# Mutating a helical minibinder against YxiS

The surface of YxiS, a protein from Bacillota, that this binder covers is made of helices and neighboring loops. It mixes exposed methionine, leucine and valine side chains with polar and acidic ones, and the 85-residue minibinder meets it with its first and third helices.

Target sequence: MNDKDKIIIDNYQQNEKMMILVFAQWCVNNDLDPLEVYYKAYPHQQQNKVLEEMTEQTVAKEEADFIATETVLQALQLFGNDDLAFTVQEEAENFIKRSHK

Starting binder: SKFRRYLRRFKNEMPIQFRFVRENPDVDVDELRRFIRRLFAKRLDNPDDDEALEIAEEVIDILVVVLMIMQRYRRRQRRREEEEQ

Folding the sequences together gives this model.
């Protein structure tokens, strides 16, 4: 692998981390554990160290800006995470049900 | 979906947009929006393609969210450093 190819792969990986950060922060904003939500979508996958890393870069929901669920869904679809997008949609619908006290 | 089909056409250009956010963490949100809109406009043969412009705004919204998270995290880390002094 030459140096040009390594740079292209690294840029893609760094951009993927940004999308994972959006997902993780949305989970935090909604009192969800990003790892728990992830493994609902992918119950047989091994430990995702990138997701753990990006979760550490989130901020408390009290310090965070609002993140629309649609923005998270678009980000996940950008990187082909359709199963995780489906799980996010289910979690968002559950919040609506819980708000009917 | 139309979003996924559009991204396949522009997959090589998408890294430039995300790289800009990564390299300019203190950029103003309005400046980010203008830069990304100009980048999309340069890739479109027809400036009246409303579907492509709608997709561009969706990508911009994602990038703004990333920028805001990064800025909040950096501000929190700076406060911690100041409190240790």

Every structure and every effect on binding described here comes from a computer model's assessment of the interface, not from measurement. Each mutant is compared with the parent sequence, meaning the best design so far. Mutations always refer to the binder.

## 1. V21I, I62S, R76H

Q: What happens with V21I in helix 1, plus I62S and R76H in helix 3?

A: The combination is computed to be highly unfavorable, and the model cannot place the binder reliably. In the parent sequence, Val21 touches the target's Met18, Ile62 rests against its Gln74 and Ala75, and Arg76 only grazes a loop. Serine offers much less nonpolar surface than isoleucine, a plausible but unisolated cause.

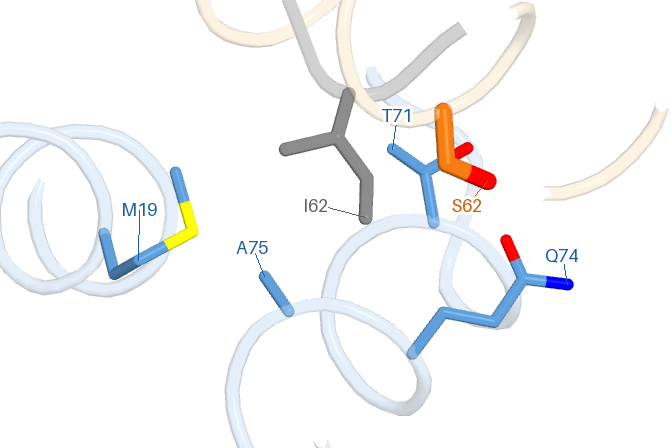
I62S, overlaid on the parent pose, near target Thr71, Gln74 and Ala75, with the old side chain gray, the new one orange and target residues blue. Throughout, dashed lines are the polar contacts of just the one model drawn; the text follows the consensus of the predictions, so the two can differ.

## 2. P15W, D61F, R72W

Q: How does the binder fare with three new aromatics, P15W, D61F and R72W?

A: It underperforms badly in silico, with no dependable binding mode. The binder's Pro15 and Asp61 had only marginal contacts. Its Arg72, however, lay against target Val59, hydrogen-bonded to the Glu63 backbone and formed a salt bridge with Asp65. Tryptophan has no charge to maintain that bridge.

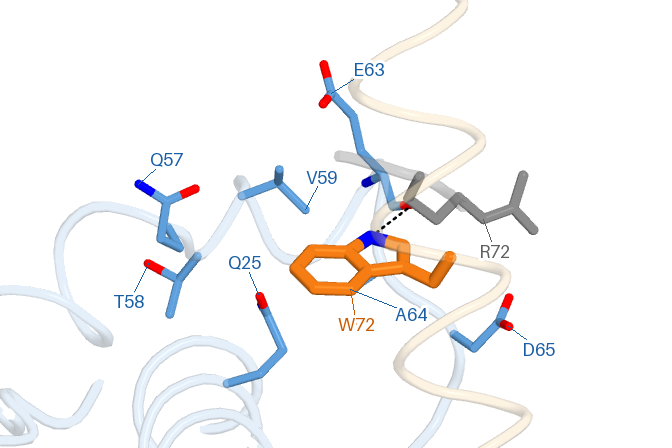
R72W beside target Val59, Glu63, Ala64 and Asp65.

## 3. R22Y, M68K, R72H

Q: What follows from R22Y, M68K and R72H?

A: The modelled interaction gets weaker. Tyr22 keeps arginine's contacts with target Gln14 and Met18 but loses its hydrogen bond to Asn15. His72 still reaches the target loop, with a hydrogen bond to Asp65 replacing the salt bridge. Lys68 makes its own bridge to that aspartate, which apparently does not offset the other changes.

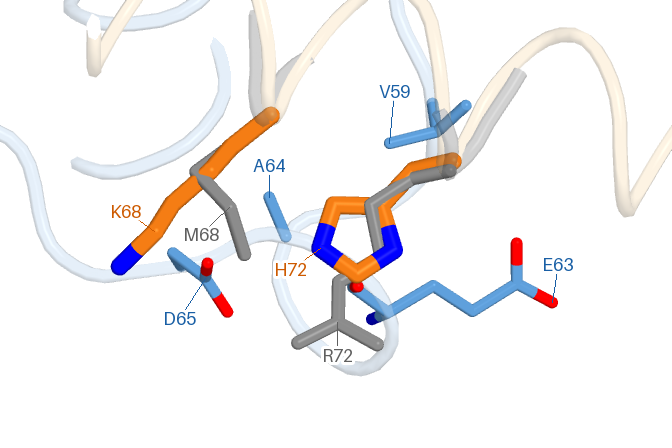
R72H and M68K with target Val59, Glu63 and Asp65.

## 4. F18Y, V66Y, R76L

Q: What is the effect of F18Y, V66Y and R76L?

A: They are strongly disfavored by the calculation, which settles on no trustworthy pose. The binder's Phe18 sat among target Asn15, Met18 and Leu78, and its Val66 also touched Met18. Two tyrosines may bring too much bulk and polarity to this largely greasy spot.

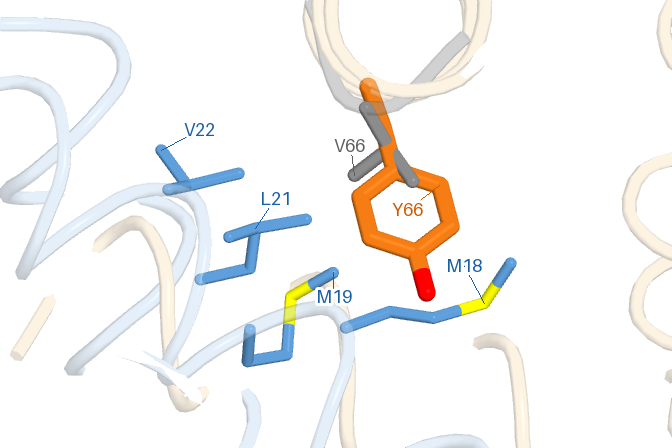
V66Y, overlaid on the parent pose, near target Met18, Met19, Leu21 and Val22.

## 5. E58Q, I62N, R72Y

Q: Where do E58Q, I62N and R72Y, all in helix 3, take the design?

A: They are predicted to be very harmful, leaving the binder's position uncertain. Its Glu58 and Ile62 both leaned on target Gln74. Asparagine makes position 62 polar, while tyrosine removes the positive charge facing target Asp65. Either change could matter.

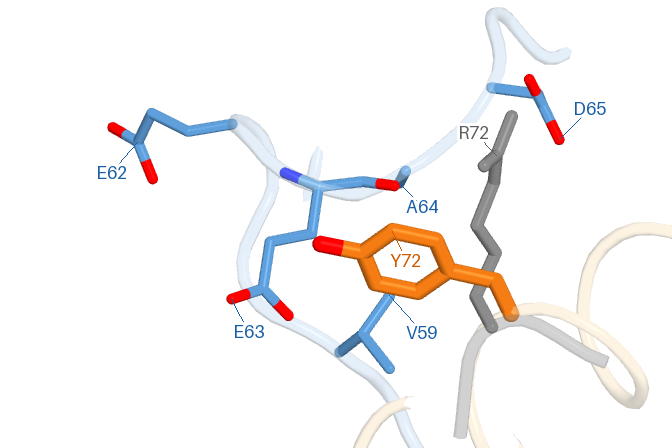
R72Y, overlaid on the parent pose, near target Val59, Glu63 and Asp65.

## 6. V21I, M68F, R72M

Q: How do the nonpolar mutations V21I, M68F and R72M compare with the parent sequence?

A: The mutant underperforms in silico. Met72 keeps the contact with target Val59 but makes neither the backbone hydrogen bond nor the salt bridge. Phe68 lies against target Ala64 and Asp65. The binder shifts, and its Ile21, Phe18 and Arg22 all leave target Met18. New hydrogen bonds from binder Lys11 seem insufficient compensation.

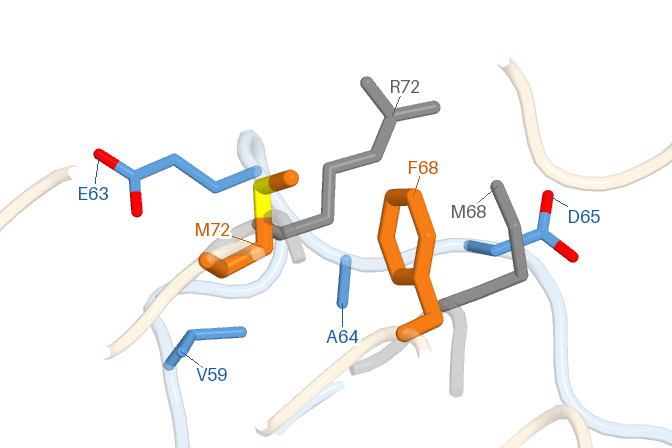
R72M and M68F near target Val59, Ala64 and Asp65.

## 7. L7M, V66N, M68N

Q: What do L7M, V66N and M68N do?

A: The modelled interaction gets far weaker, and no convincing complex emerges. Binder Leu7, Val66 and Met68 had touched target Leu78, Met18 and Asp65, respectively. Asparagine is a poor partner for methionine and a weak helix former, so two copies may disturb both the interface and helix 3.

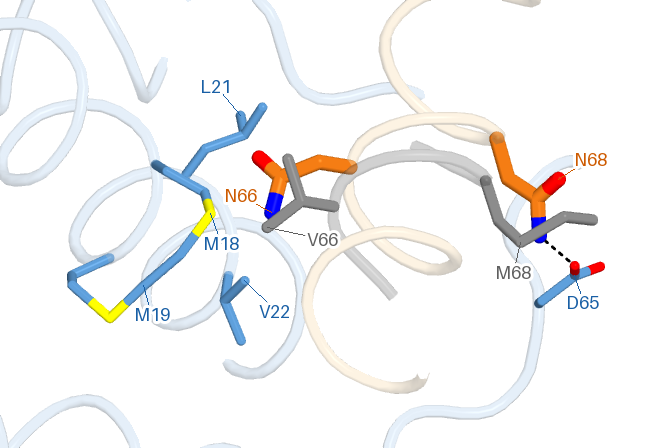
V66N and M68N with target Met18, Val22 and Asp65.

## 8. Y6K, V59M, E81R

Q: What comes of Y6K in helix 1, with V59M and E81R in helix 3?

A: This mutant is favored by the calculation and becomes the parent sequence. None of the three original residues had a lasting target contact, and Lys6 and Arg81 have none either. The longer Met59 just brushes target Leu78, and binder Arg76 gains a hydrogen bond to the target's Thr58 backbone. Added positive charge might suit this acidic target, but the contacts only partly explain the gain.

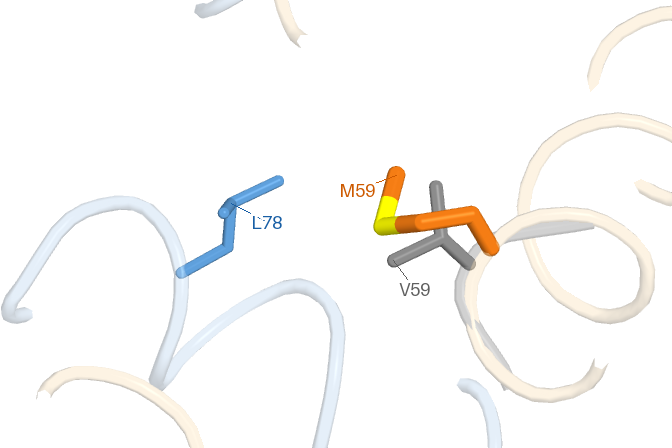
V59M beside target Leu78.

## 9. R4T, F18Q, R79N

Q: How is the interface affected by the neutral, polar mutations R4T, F18Q and R79N?

A: The change is computed to be very unfavorable. Arg4 was only lightly engaged in this parent sequence, but Phe18 touched target Asn15, Met18 and Leu78, and Arg79 formed a salt bridge with target Glu63. No replacement holds a steady contact. The pose moves, and binder Val21 and Arg22 lose Met18, suggesting that helix 1 has lost its footing.

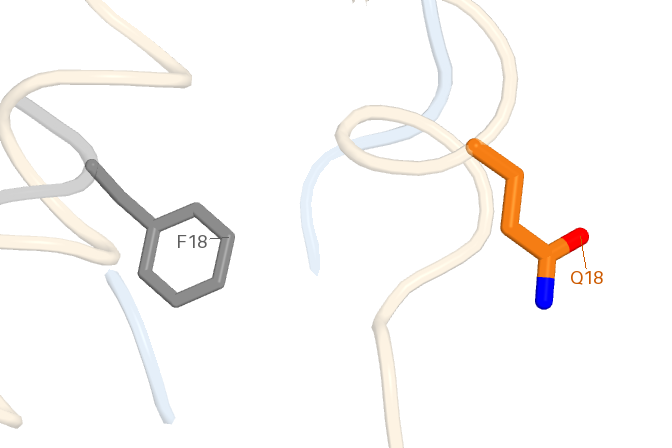
F18Q, with the old binder overlaid on the new pose and no target residue near enough to draw.

## 10. R22G, I69L, R72Q

Q: What is the result of R22G, I69L and R72Q?

A: The mutant underperforms severely in silico and cannot be positioned with confidence. Glycine removes the side chain that hydrogen-bonded to target Asn11 and Asn15, and glutamine cannot form a salt bridge with target Asp65. These losses obscure how well leucine replaces Ile69 against the target's Leu21 and Gln25.

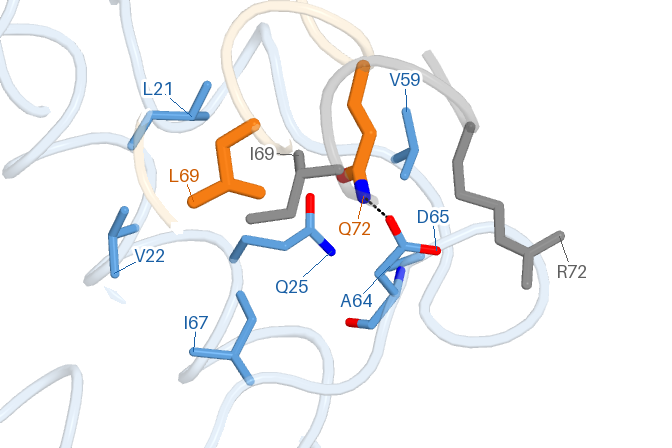
I69L and R72Q near target Leu21, Gln25, Val59 and Asp65.

## 11. F18L, I69V, R72L

Q: How does the calculation treat F18L, I69V and R72L?

A: It disfavors them. Leu18 retains target Asn15 but no longer reaches Met18 or Leu78. Val69 keeps target Leu21 and trades Gln25 for Val22. Leu72 touches target Val59 and Ala64 without arginine's polar bonds. A few contacts appear elsewhere, but hydrophobicity alone seems not to replace the ring's reach or the arginine's charge.

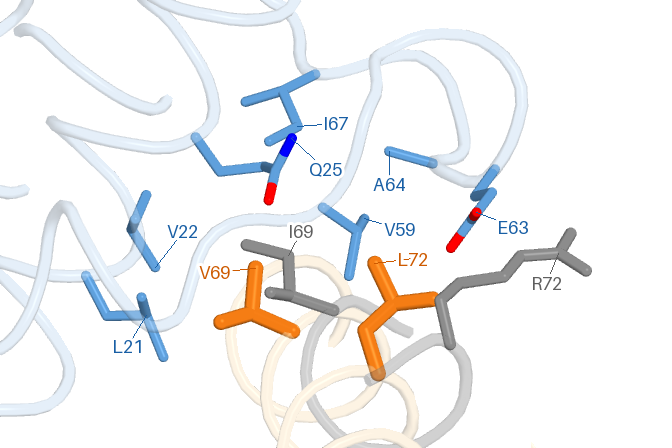
I69V and R72L with target Leu21, Val22, Val59 and Ala64.

## 12. M68Q, I69V, R79F

Q: What about M68Q, I69V and R79F?

A: Together they are predicted to do great harm. Gln68 still meets target Asp65, and Val69 still meets target Leu21 and Gln25. Phe79, though, gives up the salt bridge with target Glu63, and binder Arg72 loses its hydrogen bond to that residue's backbone. A looser hold on this loop is a reasonable explanation.

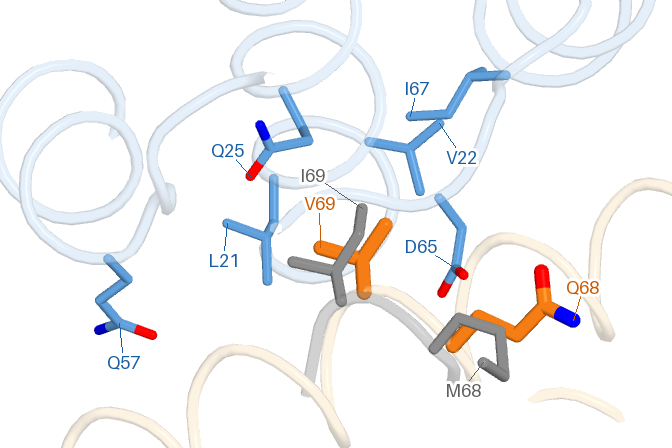
I69V and M68Q near target Leu21, Gln25 and Asp65.

## 13. F18I, R19E, V65I

Q: What happens when F18I and R19E accompany V65I?

A: The modelled interaction weakens sharply. Ile65 adds target Thr71 to valine's contacts with Val22 and Ile67. Ile18, however, touches only target Met18, and binder Arg22 comes away from Gln14 and Met18. Position 19 has no steady contact before or after, although its new negative charge may be unwelcome near an acidic target.

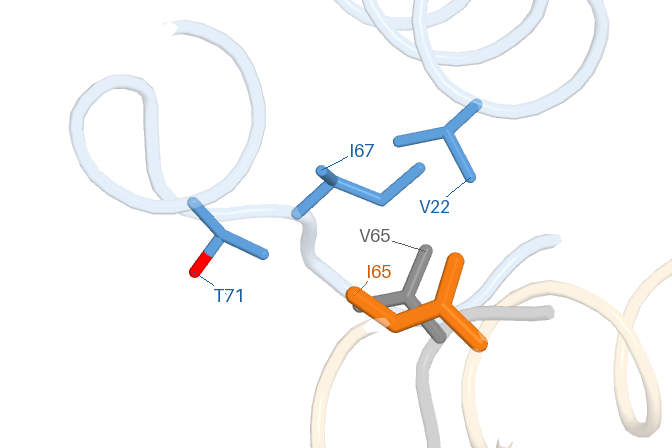
V65I among target Val22, Ile67 and Thr71.

## 14. E58K, I62V, Y73R

Q: How do E58K, I62V and Y73R perform?

A: They underperform by a wide margin in silico. Lys58 and Arg73 keep their predecessors' contacts with target Gln74 and Gln57, respectively. The shorter Val62 holds target Thr71 and Ala75 but loses Gln74. These modest differences do not explain so large a drop, but the result shows that extra positive charge is no guarantee of improvement.

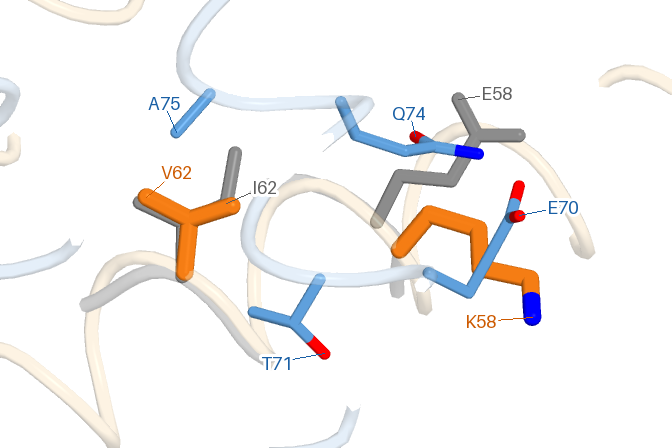
I62V and E58K beside target Thr71, Gln74 and Ala75.

## 15. R4K, L7F, M70V

Q: What do R4K, L7F and M70V bring?

A: They are heavily disfavored by the calculation. Lys4 remains at the fringe near target Gln77, Phe7 touches target Leu78 as leucine did, and Val70 grazes target Met18 instead of Leu21. Binder Met14 and Met59 even gain contacts around Leu78, so the contacts leave this result unexplained.

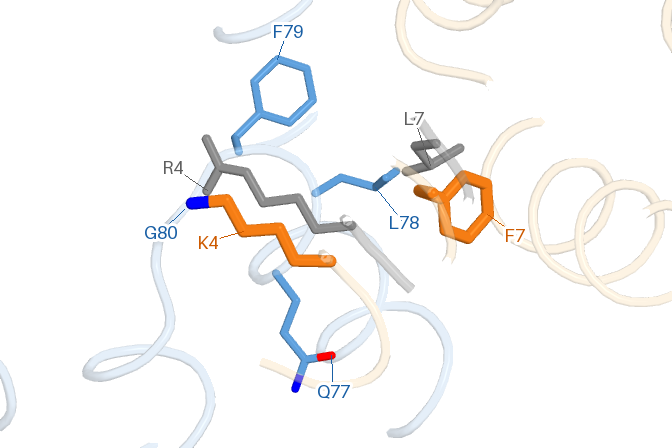
R4K and L7F near target Gln77, Leu78 and Phe79.

## 16. L53R, I69T, Y73V

Q: What is the outcome of L53R, I69T and Y73V?

A: The mutant outperforms the parent sequence in silico, and all three mutations are kept. Position 53 makes no steady target contact either way. Thr69 preserves the contacts with target Leu21 and Gln25, while Val73 keeps Gln57 and adds Leu21. Binder Met14 and Met59 settle against target Leu78, and Val65 against Thr71. Smaller side chains may let helix 3 seat better, though no single mutation can take the credit.

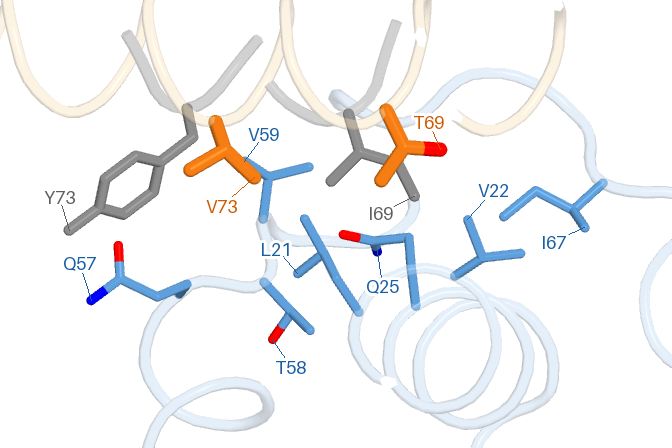
I69T and Y73V with target Leu21, Gln25 and Gln57.

## The resulting design

Mutant 16 is the best overall, carrying Y6K, L53R, V59M, I69T, Y73V and E81R. It has a confidently modelled interface and far outperforms the starting binder in silico.

Final binder: SKFRRKLRRFKNEMPIQFRFVRENPDVDVDELRRFIRRLFAKRLDNPDDDEAREIAEEMIDILVVVLMTMQRVRRRQRRRREEEQ

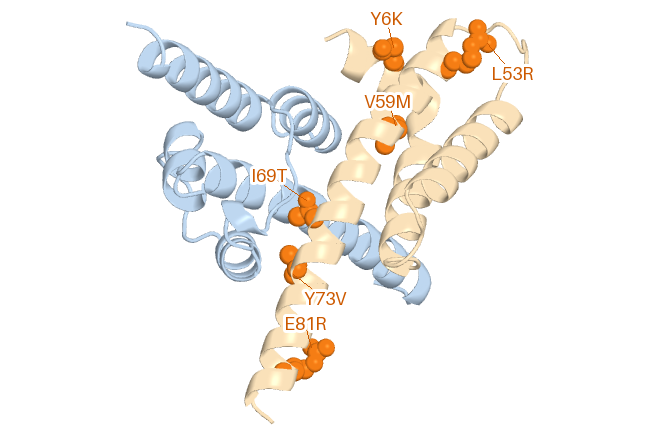
The final complex, with the target pale blue, the binder pale orange and side chains that differ from the start as orange spheres.

## What the predictions favor against YxiS

Because every mutant changes three positions, these preferences are inferences.

The predictions favor nonpolar cover for the target's Met18 and Leu78. Binder Phe18 spans both, and every mutant replacing it fares worse. Binder Phe3, Leu7, Met14 and Met59 surround Leu78, while Val66 and Met70 meet Met18. Along helix 3, Ile62 suits target Gln74 and Ala75, and Val65 suits Val22, Ile67 and Thr71. Near target Leu21, the compact Thr69 and Val73 are favored as part of one set, although valine at 69 appears only in poorer mutants.

Around this center, the predictions favor arginines. Binder Arg72 pairs with target Asp65 and bonds to the Glu63 backbone, and no mutant replacing it matches its parent sequence. Binder Arg79 pairs with target Glu63, Arg4 with Asp82, and Arg22 hydrogen-bonds to Asn11 and Asn15. Binder Arg76 reaches the target backbone at Gln57 and Thr58.

The calculations argue against removing these arginines, replacing Phe18, shrinking Ile62, or putting bulky or polar residues at binder position 66. Both improvements leave those positions intact and add positive charge at sites without steady target contact.